User: A tyrosine sits near the end of a helix on my target, a PemK-like protein, beside a nonpolar patch of leucines and phenylalanine. I have a 63-residue minibinder for this site.

Target: MMEFNIFDILYVKTNVNTSARSHVQQIERPVVIIQNDSGNKFAPTLIVMCLTSKIKKVEQPTHEVIKASKSNGLKCDSMVLGEQIFTIDKRDVVEKWGNIDNEEDRLLVEKCFLANLYGKKKIRVEELA

Starting binder: SLREEKAAEFRRRLDALGFPSAQQMIALFHNSRREFRAAGGSDDDLDEFERALAKAILAHMRS

The two are predicted to dock like this:
């Protein structure tokens, strides 16, 4: 059985609701888990943020670049899209690529999520430590 | 202090949710900010309050 942990990088294929108008969008891409490990163990679903290899608009507060590594399993350097948060079914996970295992990159992922709380305000992770 | 009291309340609510959706965490943050202001929380304390809530969210995510 596949185990899930926070900061896991997964490849997923799923349909998500992207608007109040009930539009459904299919996503097929790497994602990073931002759900805590209690949820990862017991819930039938995962909370994730999308990643893209199209590195543009890096100044946006919800965007941070994570370098590909053996441990995280990314195929190339990828940008977290913190504004693209979805709840997905565990059954929609195609495979686990790896885990973001260094603290600096973990803080960048968390910064992307927190940017949704502050709107346009930039967040410095050092201010949260 | 009001800031400390409201931050402790936020942490209790967040823990009670277990593994909330992103939308639930965002809503709880904004509701707590609104309640802080409604209870007389000052503009001078607002940044520190928001920072305390963010720290609680990070701790929750890693739990």

How do they meet?

Reply: Every structure and binding verdict here comes from computation, with no experiment behind it. The binder's second and third helices cover target Phe113, Leu114, Leu117 and that tyrosine, Tyr118. Binder Gly18, His60 and Ser63 hydrogen-bond to target Asn36. Each variant changes the running best, initially your starting binder, and is compared with it.

User: Binder Ile26 rests on target Leu117, and binder Asp47 forms a salt bridge with target Lys121. Does p.Ile26Asn with p.Asp47Pro leave binding intact?

Reply: No, the pair is predicted to impair it severely, and no reliable pose emerges. Asparagine puts a polar group against a leucine, while proline removes a charge and can strain a helix. Either could be responsible.

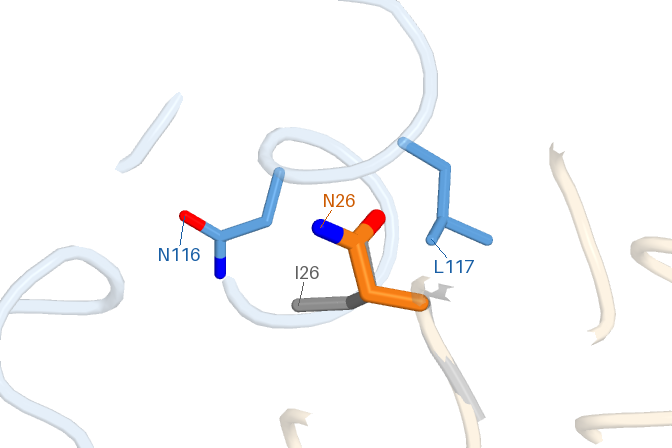
Binder p.Ile26Asn, overlaid on the earlier pose near target Asn116 and Leu117, with the old side chain gray, the new one orange and target residues blue. In every panel, a dashed line is a polar contact in that particular model; the text counts only contacts that most of the models share.

User: Does p.Ile26Leu, at that same contact with target Leu117, make this a weaker binder?

Reply: Yes, weaker in the prediction. Leu26 touches target Asn116 as well as Leu117, but binder Arg62 loses its packing on target Phe7. Side-chain shape may matter here, beyond being nonpolar.

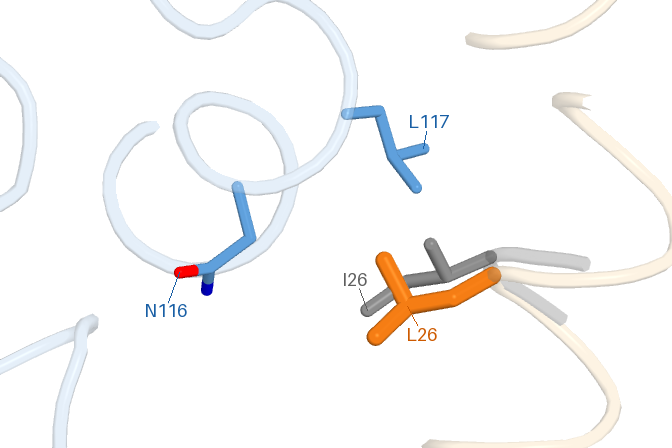
Binder p.Ile26Leu beside target Asn116 and Leu117.

User: Binder Asp47 pairs with target Lys121, while binder Arg51 only grazes target Tyr118, Glu127 and Leu128. How would you characterise the impact of p.Asp47His with p.Arg51Ala on the bound state?

Reply: The modelled bound state is greatly destabilised, with no dependable placement of the binder. Losing the salt bridge may contribute, but so may shortening the arginine.

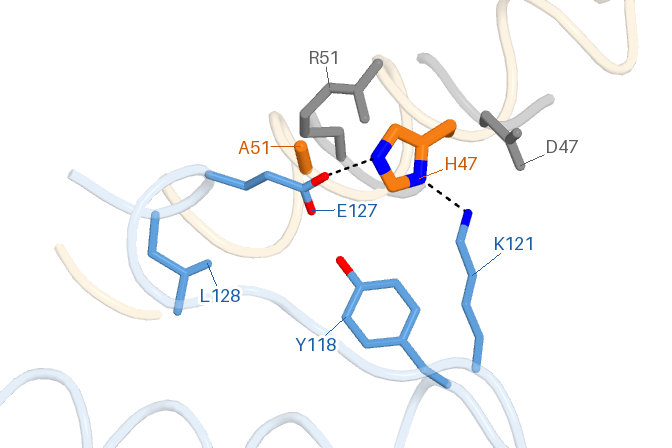
Binder p.Asp47His and p.Arg51Ala with target Tyr118, Lys121, Glu127 and Leu128.

User: I'm thinking about p.Arg62His. The binder's arginine lies on target Phe7 and forms salt bridges with target Glu103 and Glu110. Worth it?

Reply: Probably not; binding is predicted to fall sharply, and the pose is uncertain. Histidine is shorter and mostly neutral, so it is unlikely to satisfy both glutamates.

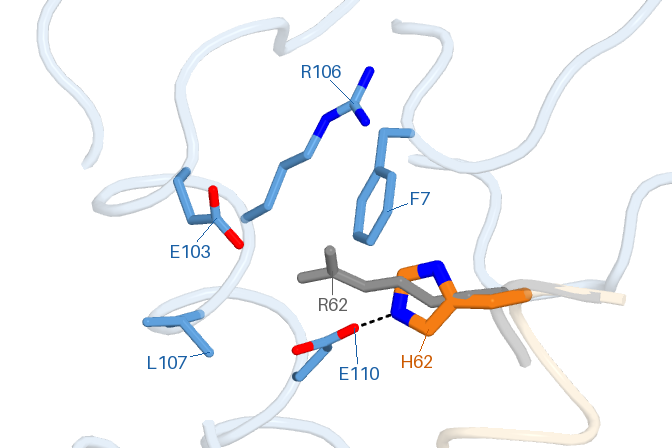
Binder p.Arg62His among target Phe7, Glu103, Arg106 and Glu110.

User: Binder Ala54 touches target Leu114. What is your best estimate of whether p.Ala54Glu strengthens, weakens or preserves binding?

Reply: Strengthens it greatly, by this estimate. Glu54 packs against target Leu114 and Tyr118 and hydrogen-bonds to the tyrosine. Binder Arg51 now bonds to Tyr118 too, though binder Lys55 stops packing on target Leu128. Glutamate probably suits this edge of the patch because its carbon stem covers nonpolar surface while its tip accepts a hydrogen bond. This variant becomes the running best.

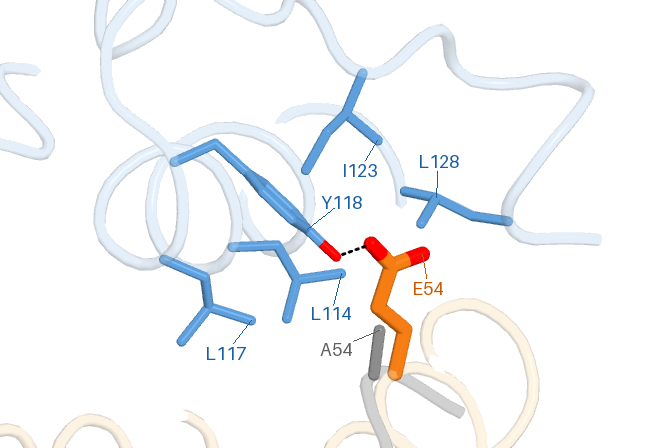
Binder p.Ala54Glu with target Leu114, Leu117 and Tyr118.

User: With binder Arg51 now hydrogen-bonded to target Tyr118, classify binding after p.Arg51Gly as increased, decreased or unchanged.

Reply: Decreased, by a wide predicted margin, and the binder has no convincing pose. Glycine has no side chain to make that bond and may also loosen the helix.

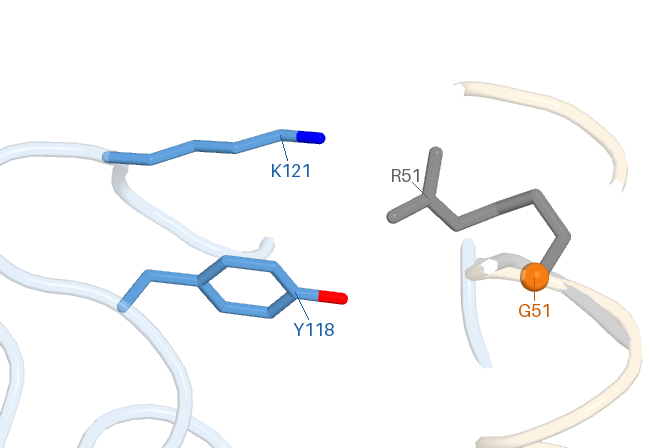
Binder p.Arg51Gly, overlaid on the earlier pose near target Tyr118 and Lys121.

User: Binder His30 only brushes target Leu117. Does p.His30Gln leave binding intact?

Reply: Yes, and it is predicted to improve it. Gln30 hydrogen-bonds to the backbone of target Leu117, and binder Ile57 gains packing on that leucine. A flexible amide probably reaches the backbone more easily than a ring does. The running best now carries Gln30 and Glu54.

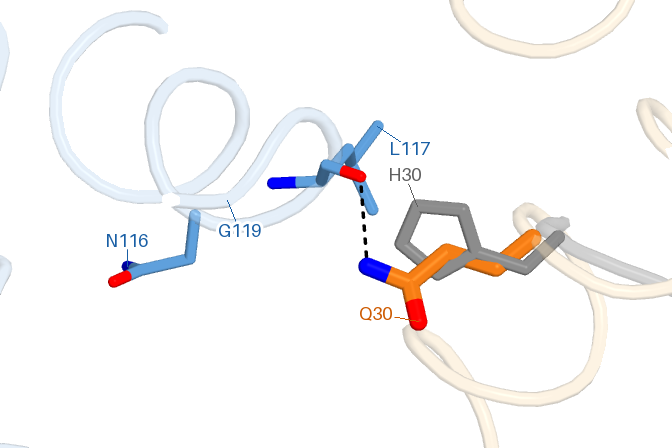
Binder p.His30Gln beside target Asn116, Leu117 and Gly119.

User: Binder Ala22 sits against target Ile85, and binder Gln23 has no consistent partner. Does p.Ala22Pro with p.Gln23Leu make a weaker binder?

Reply: Yes, a much weaker one by the prediction, which yields no trustworthy pose. Proline could disturb the second helix, or leucine could be poorly suited to an exposed position; the pair doesn't separate these.

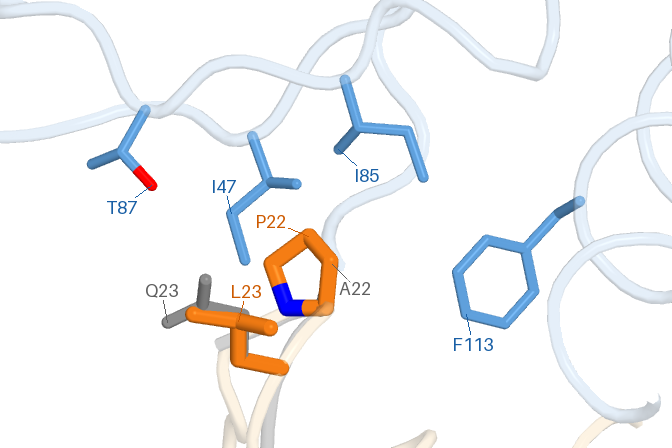
Binder p.Ala22Pro and p.Gln23Leu, overlaid on the earlier pose near target Ile47, Ile85 and Phe113.

User: Binder Glu50 lies against target Tyr118. What does p.Glu50Ala do to the bound state?

Reply: The bound state is strongly destabilised in the model, and its geometry is unresolved. Alanine is probably too short to cover the tyrosine as glutamate does.

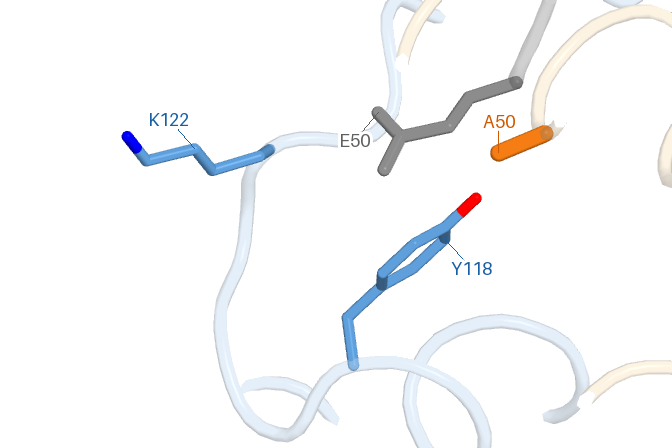
Binder p.Glu50Ala near target Tyr118 and Lys122.

User: Consider p.Ala22Pro with p.Arg51Glu, replacing the binder residues that touch target Ile85 and bond to target Tyr118. Worth it?

Reply: Probably not; a large drop in binding is expected. Pro22 nestles against target Ile47, Ile85 and Phe113, but Glu51 has no bond to Tyr118 and merely skims target Arg124. The lost bond may outweigh the added packing, though neither change is isolated here.

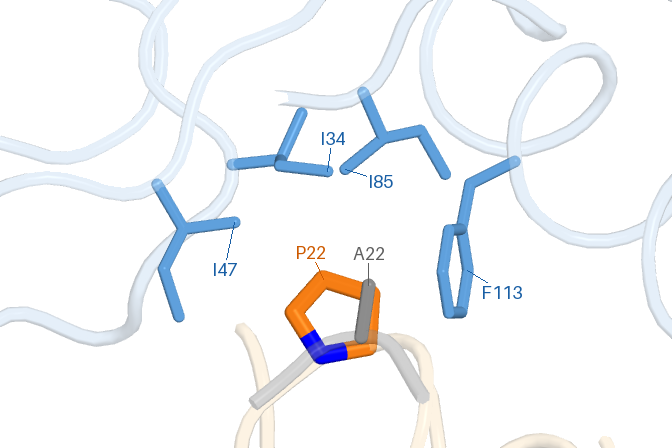
Binder p.Ala22Pro with target Ile34, Ile47, Ile85 and Phe113.

User: And your estimate for p.Arg51Glu alone, at the same bond to target Tyr118: stronger, weaker or preserved?

Reply: Far weaker, by this estimate, with no credible pose. This change is enough to cause a large loss without the proline. It removes arginine's hydrogen-bond donors and puts another negative charge near binder Glu50 and Glu54, which may repel it.

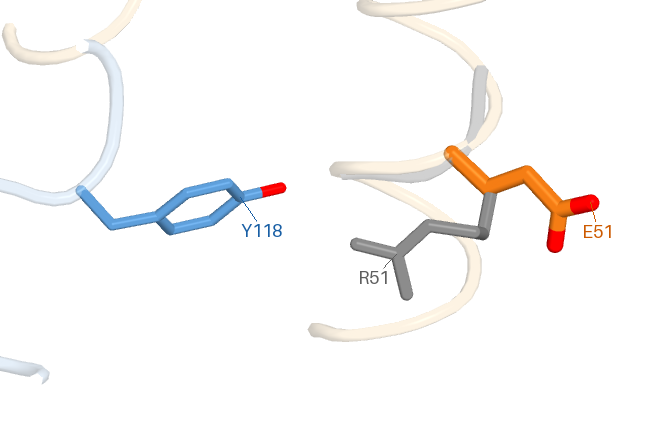
Binder p.Arg51Glu, overlaid on the earlier pose near target Tyr118.

User: Binder Ile26 still rests on target Leu117. With Gln30 and Glu54 present, is binding after p.Ile26Leu increased, decreased or unchanged?

Reply: Decreased in the prediction, this time heavily, and the binder cannot be placed with confidence. Leucine falls short in both backgrounds, suggesting that isoleucine's branching fits better. The contacts don't explain the larger penalty.

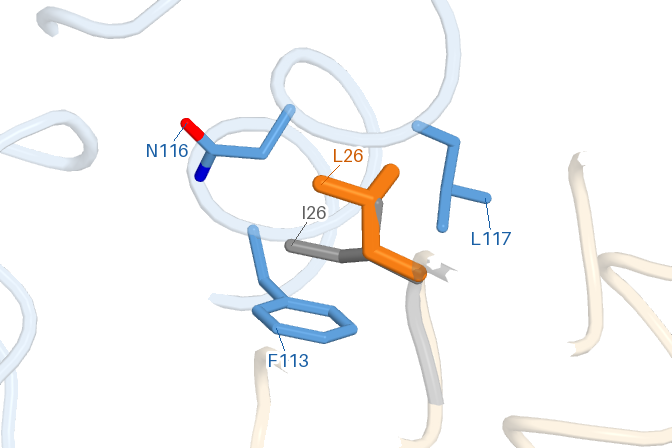
Binder p.Ile26Leu, overlaid on the earlier pose near target Phe113, Asn116 and Leu117.

User: Binder Arg33 lightly touches target Leu117 and Tyr118, while binder Glu54 packs on target Leu114 and Tyr118 and bonds to the latter. Does p.Arg33Glu with p.Glu54Arg leave binding intact?

Reply: No, predicted binding is badly impaired, and the pose is in doubt. Arg54 would lack the carboxylate that bonds to the tyrosine and could repel binder Arg51, but the charge reversal at binder position 33 may also count.

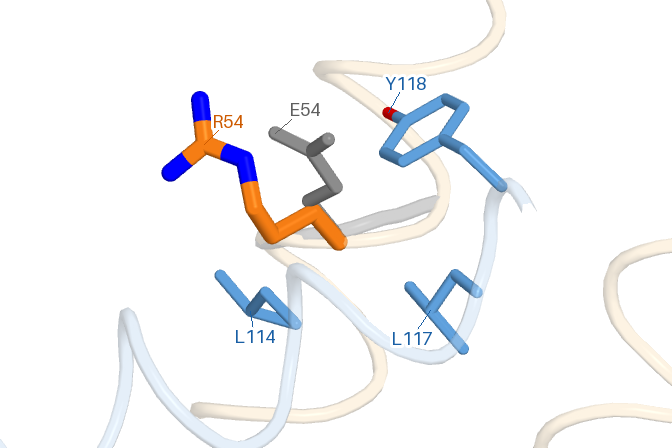
Binder p.Glu54Arg, overlaid on the earlier pose near target Leu114, Leu117 and Tyr118.

User: Does p.Glu54Tyr, replacing those same contacts with target Leu114 and Tyr118, weaken the binder?

Reply: Yes, it is computed to be far weaker, without a settled pose. Extra size alone therefore seems not to explain glutamate's advantage over alanine. A rigid ring probably cannot reproduce its combination of packing and hydrogen bonding.

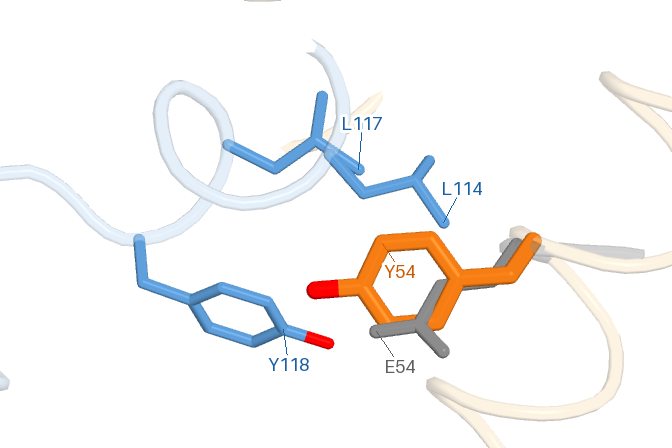
Binder p.Glu54Tyr, overlaid on the earlier pose near target Leu114, Leu117 and Tyr118.

User: Binder Ser21 makes marginal contact with target Ile47, and binder Phe29 covers target Leu117 and Tyr118. How do p.Ser21Asp and p.Phe29Glu together affect the bound state?

Reply: They greatly destabilise it in the prediction. The binder adopts a different pose, with Glu29 against target Lys54 and Asp21 just reaching target Asp77. Putting a charge in place of a ring on the nonpolar patch is a plausible cause, although Asp21 may share the blame.

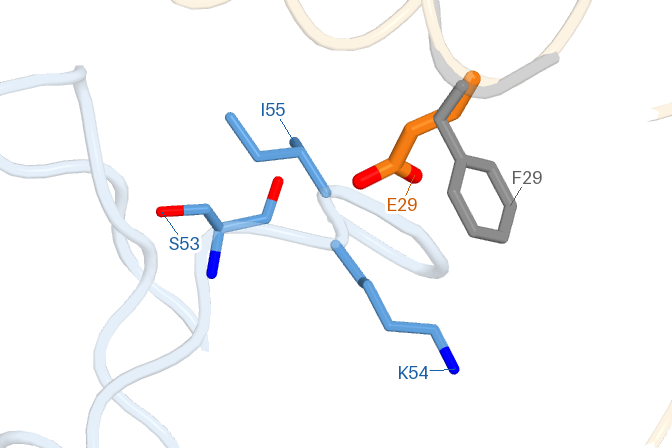
Binder p.Phe29Glu near target Ser53, Lys54 and Ile55, with the old binder overlaid on the new pose.

User: I'm thinking about p.Arg51Trp, where the binder's arginine hydrogen-bonds to target Tyr118. Worth it?

Reply: Probably not; predicted binding falls steeply, and no firm pose is found. Glycine, glutamate and tryptophan all lose here, which suggests a need for arginine's long, flexible, positively charged donor.

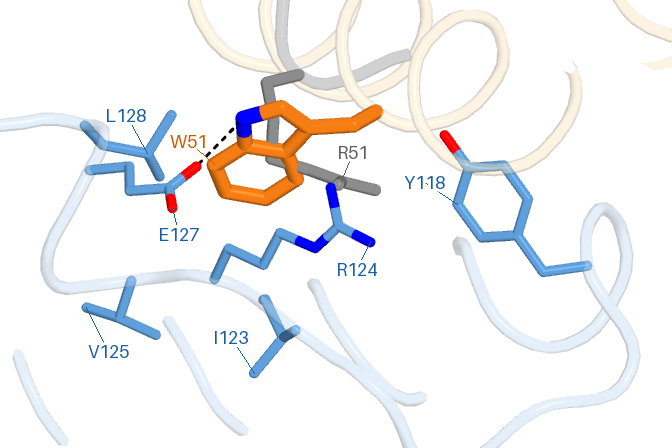
Binder p.Arg51Trp with target Tyr118, Arg124, Glu127 and Leu128.

User: The binder's last residue, Ser63, hydrogen-bonds to target Asn36 and makes a backbone-to-backbone bond with target Asp37. Would you estimate that p.Ser63Val strengthens, weakens or preserves binding?

Reply: Weakens it markedly, by this estimate. Val63 only leans on Asn36, and both hydrogen bonds are gone. Valine has no hydroxyl, and its branched side chain may shift the backbone away from Asp37.

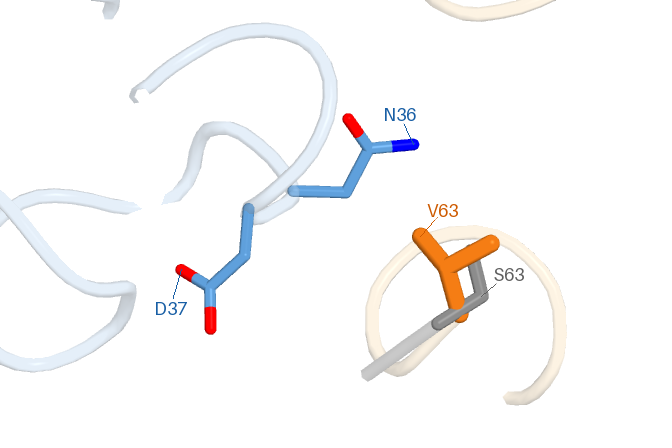
Binder p.Ser63Val beside target Asn36 and Asp37.

User: Binder Ala22 still touches target Ile85. Classify the effect of p.Ala22Tyr on binding.

Reply: Decreased, according to the prediction. Tyr22 keeps the contact with Ile85 but gains no new partner. Binder Ile57 picks up target Leu114, while binder Ser63 loses its bond to target Asn36. The bulky ring may nudge the binder, though these contacts don't clearly explain the loss.

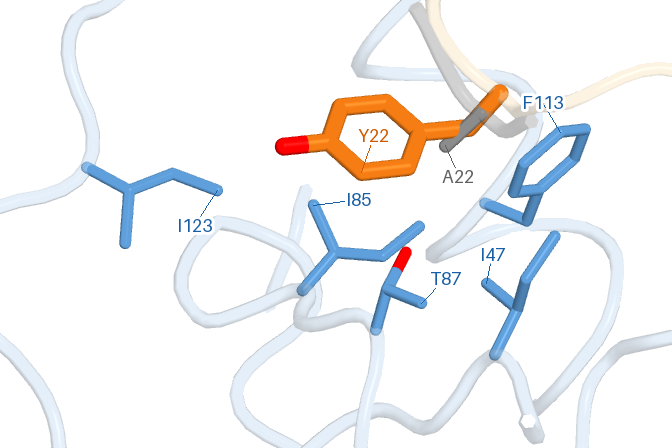
Binder p.Ala22Tyr among target Ile47, Ile85, Thr87 and Phe113.

User: Binder Phe19 lies on target Ser38, Gly39 and Ala43, and binder His60 bonds to target Asn36 through both backbone and side chain. Does p.Phe19Asn with p.His60Asn leave binding intact?

Reply: Yes, and the pair is predicted to improve it. Asn19 sits against target Gln35 and Gly39, and Asn60 keeps both kinds of bond to Asn36, although binder Ser63 loses its own. Small amides may suit this polar stretch better than rings, but neither change can be credited alone. Both enter the running best.

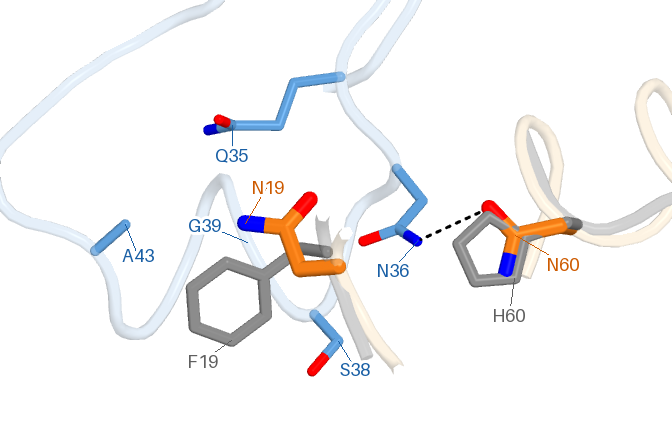
Binder p.Phe19Asn and p.His60Asn with target Gln35, Asn36, Ser38, Gly39 and Ala43.

User: Which design is best overall?

Reply: That last variant, combining p.Phe19Asn, p.His30Gln, p.Ala54Glu and p.His60Asn. Its modelled interface is confident, and its predicted binding is far better than the starting binder's.

Final binder: SLREEKAAEFRRRLDALGNPSAQQMIALFQNSRREFRAAGGSDDDLDEFERALEKAILANMRS

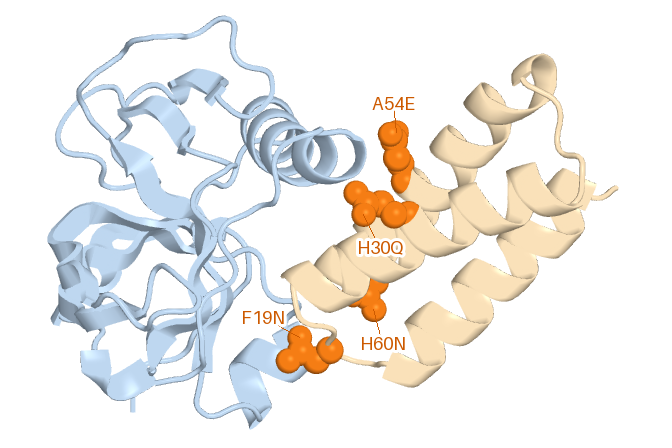
The final complex, with the target pale blue, the binder pale orange and side chains that differ from the start as orange spheres.

User: So what does this target want from a binder?

Reply: The predictions favor a nonpolar centre with well-placed polar groups around it. Binder Met25, Ile26, Phe29, Ile57 and Met61 cover target Phe113 and Leu117, while binder Leu58 covers target Leu114. Of these positions, 26 is the best explored and prefers isoleucine. Small Ala22 suits target Ile85 better than tyrosine does.

Around target Tyr118, they favor long, flexible side chains: binder Glu50 for packing, Arg51 for a hydrogen bond and Glu54 for both. Binder Gln30 adds a bond to the target backbone at Leu117.

Elsewhere, they favor binder Arg62 between target Glu103 and Glu110, despite the like charge of target Arg106 nearby. Along target Gln35 to Gly39, they favor the binder's Asn19 and Asn60 as a pair, with the Gly18 backbone bonded to Asn36 and Ser63 at the chain end.

They disfavor shortening binder Glu50 or Arg62, replacing Arg51, putting a ring at position 54 and putting valine at 63. Helix prolines and polar replacements in the nonpolar centre also look risky, though that evidence comes only from paired changes.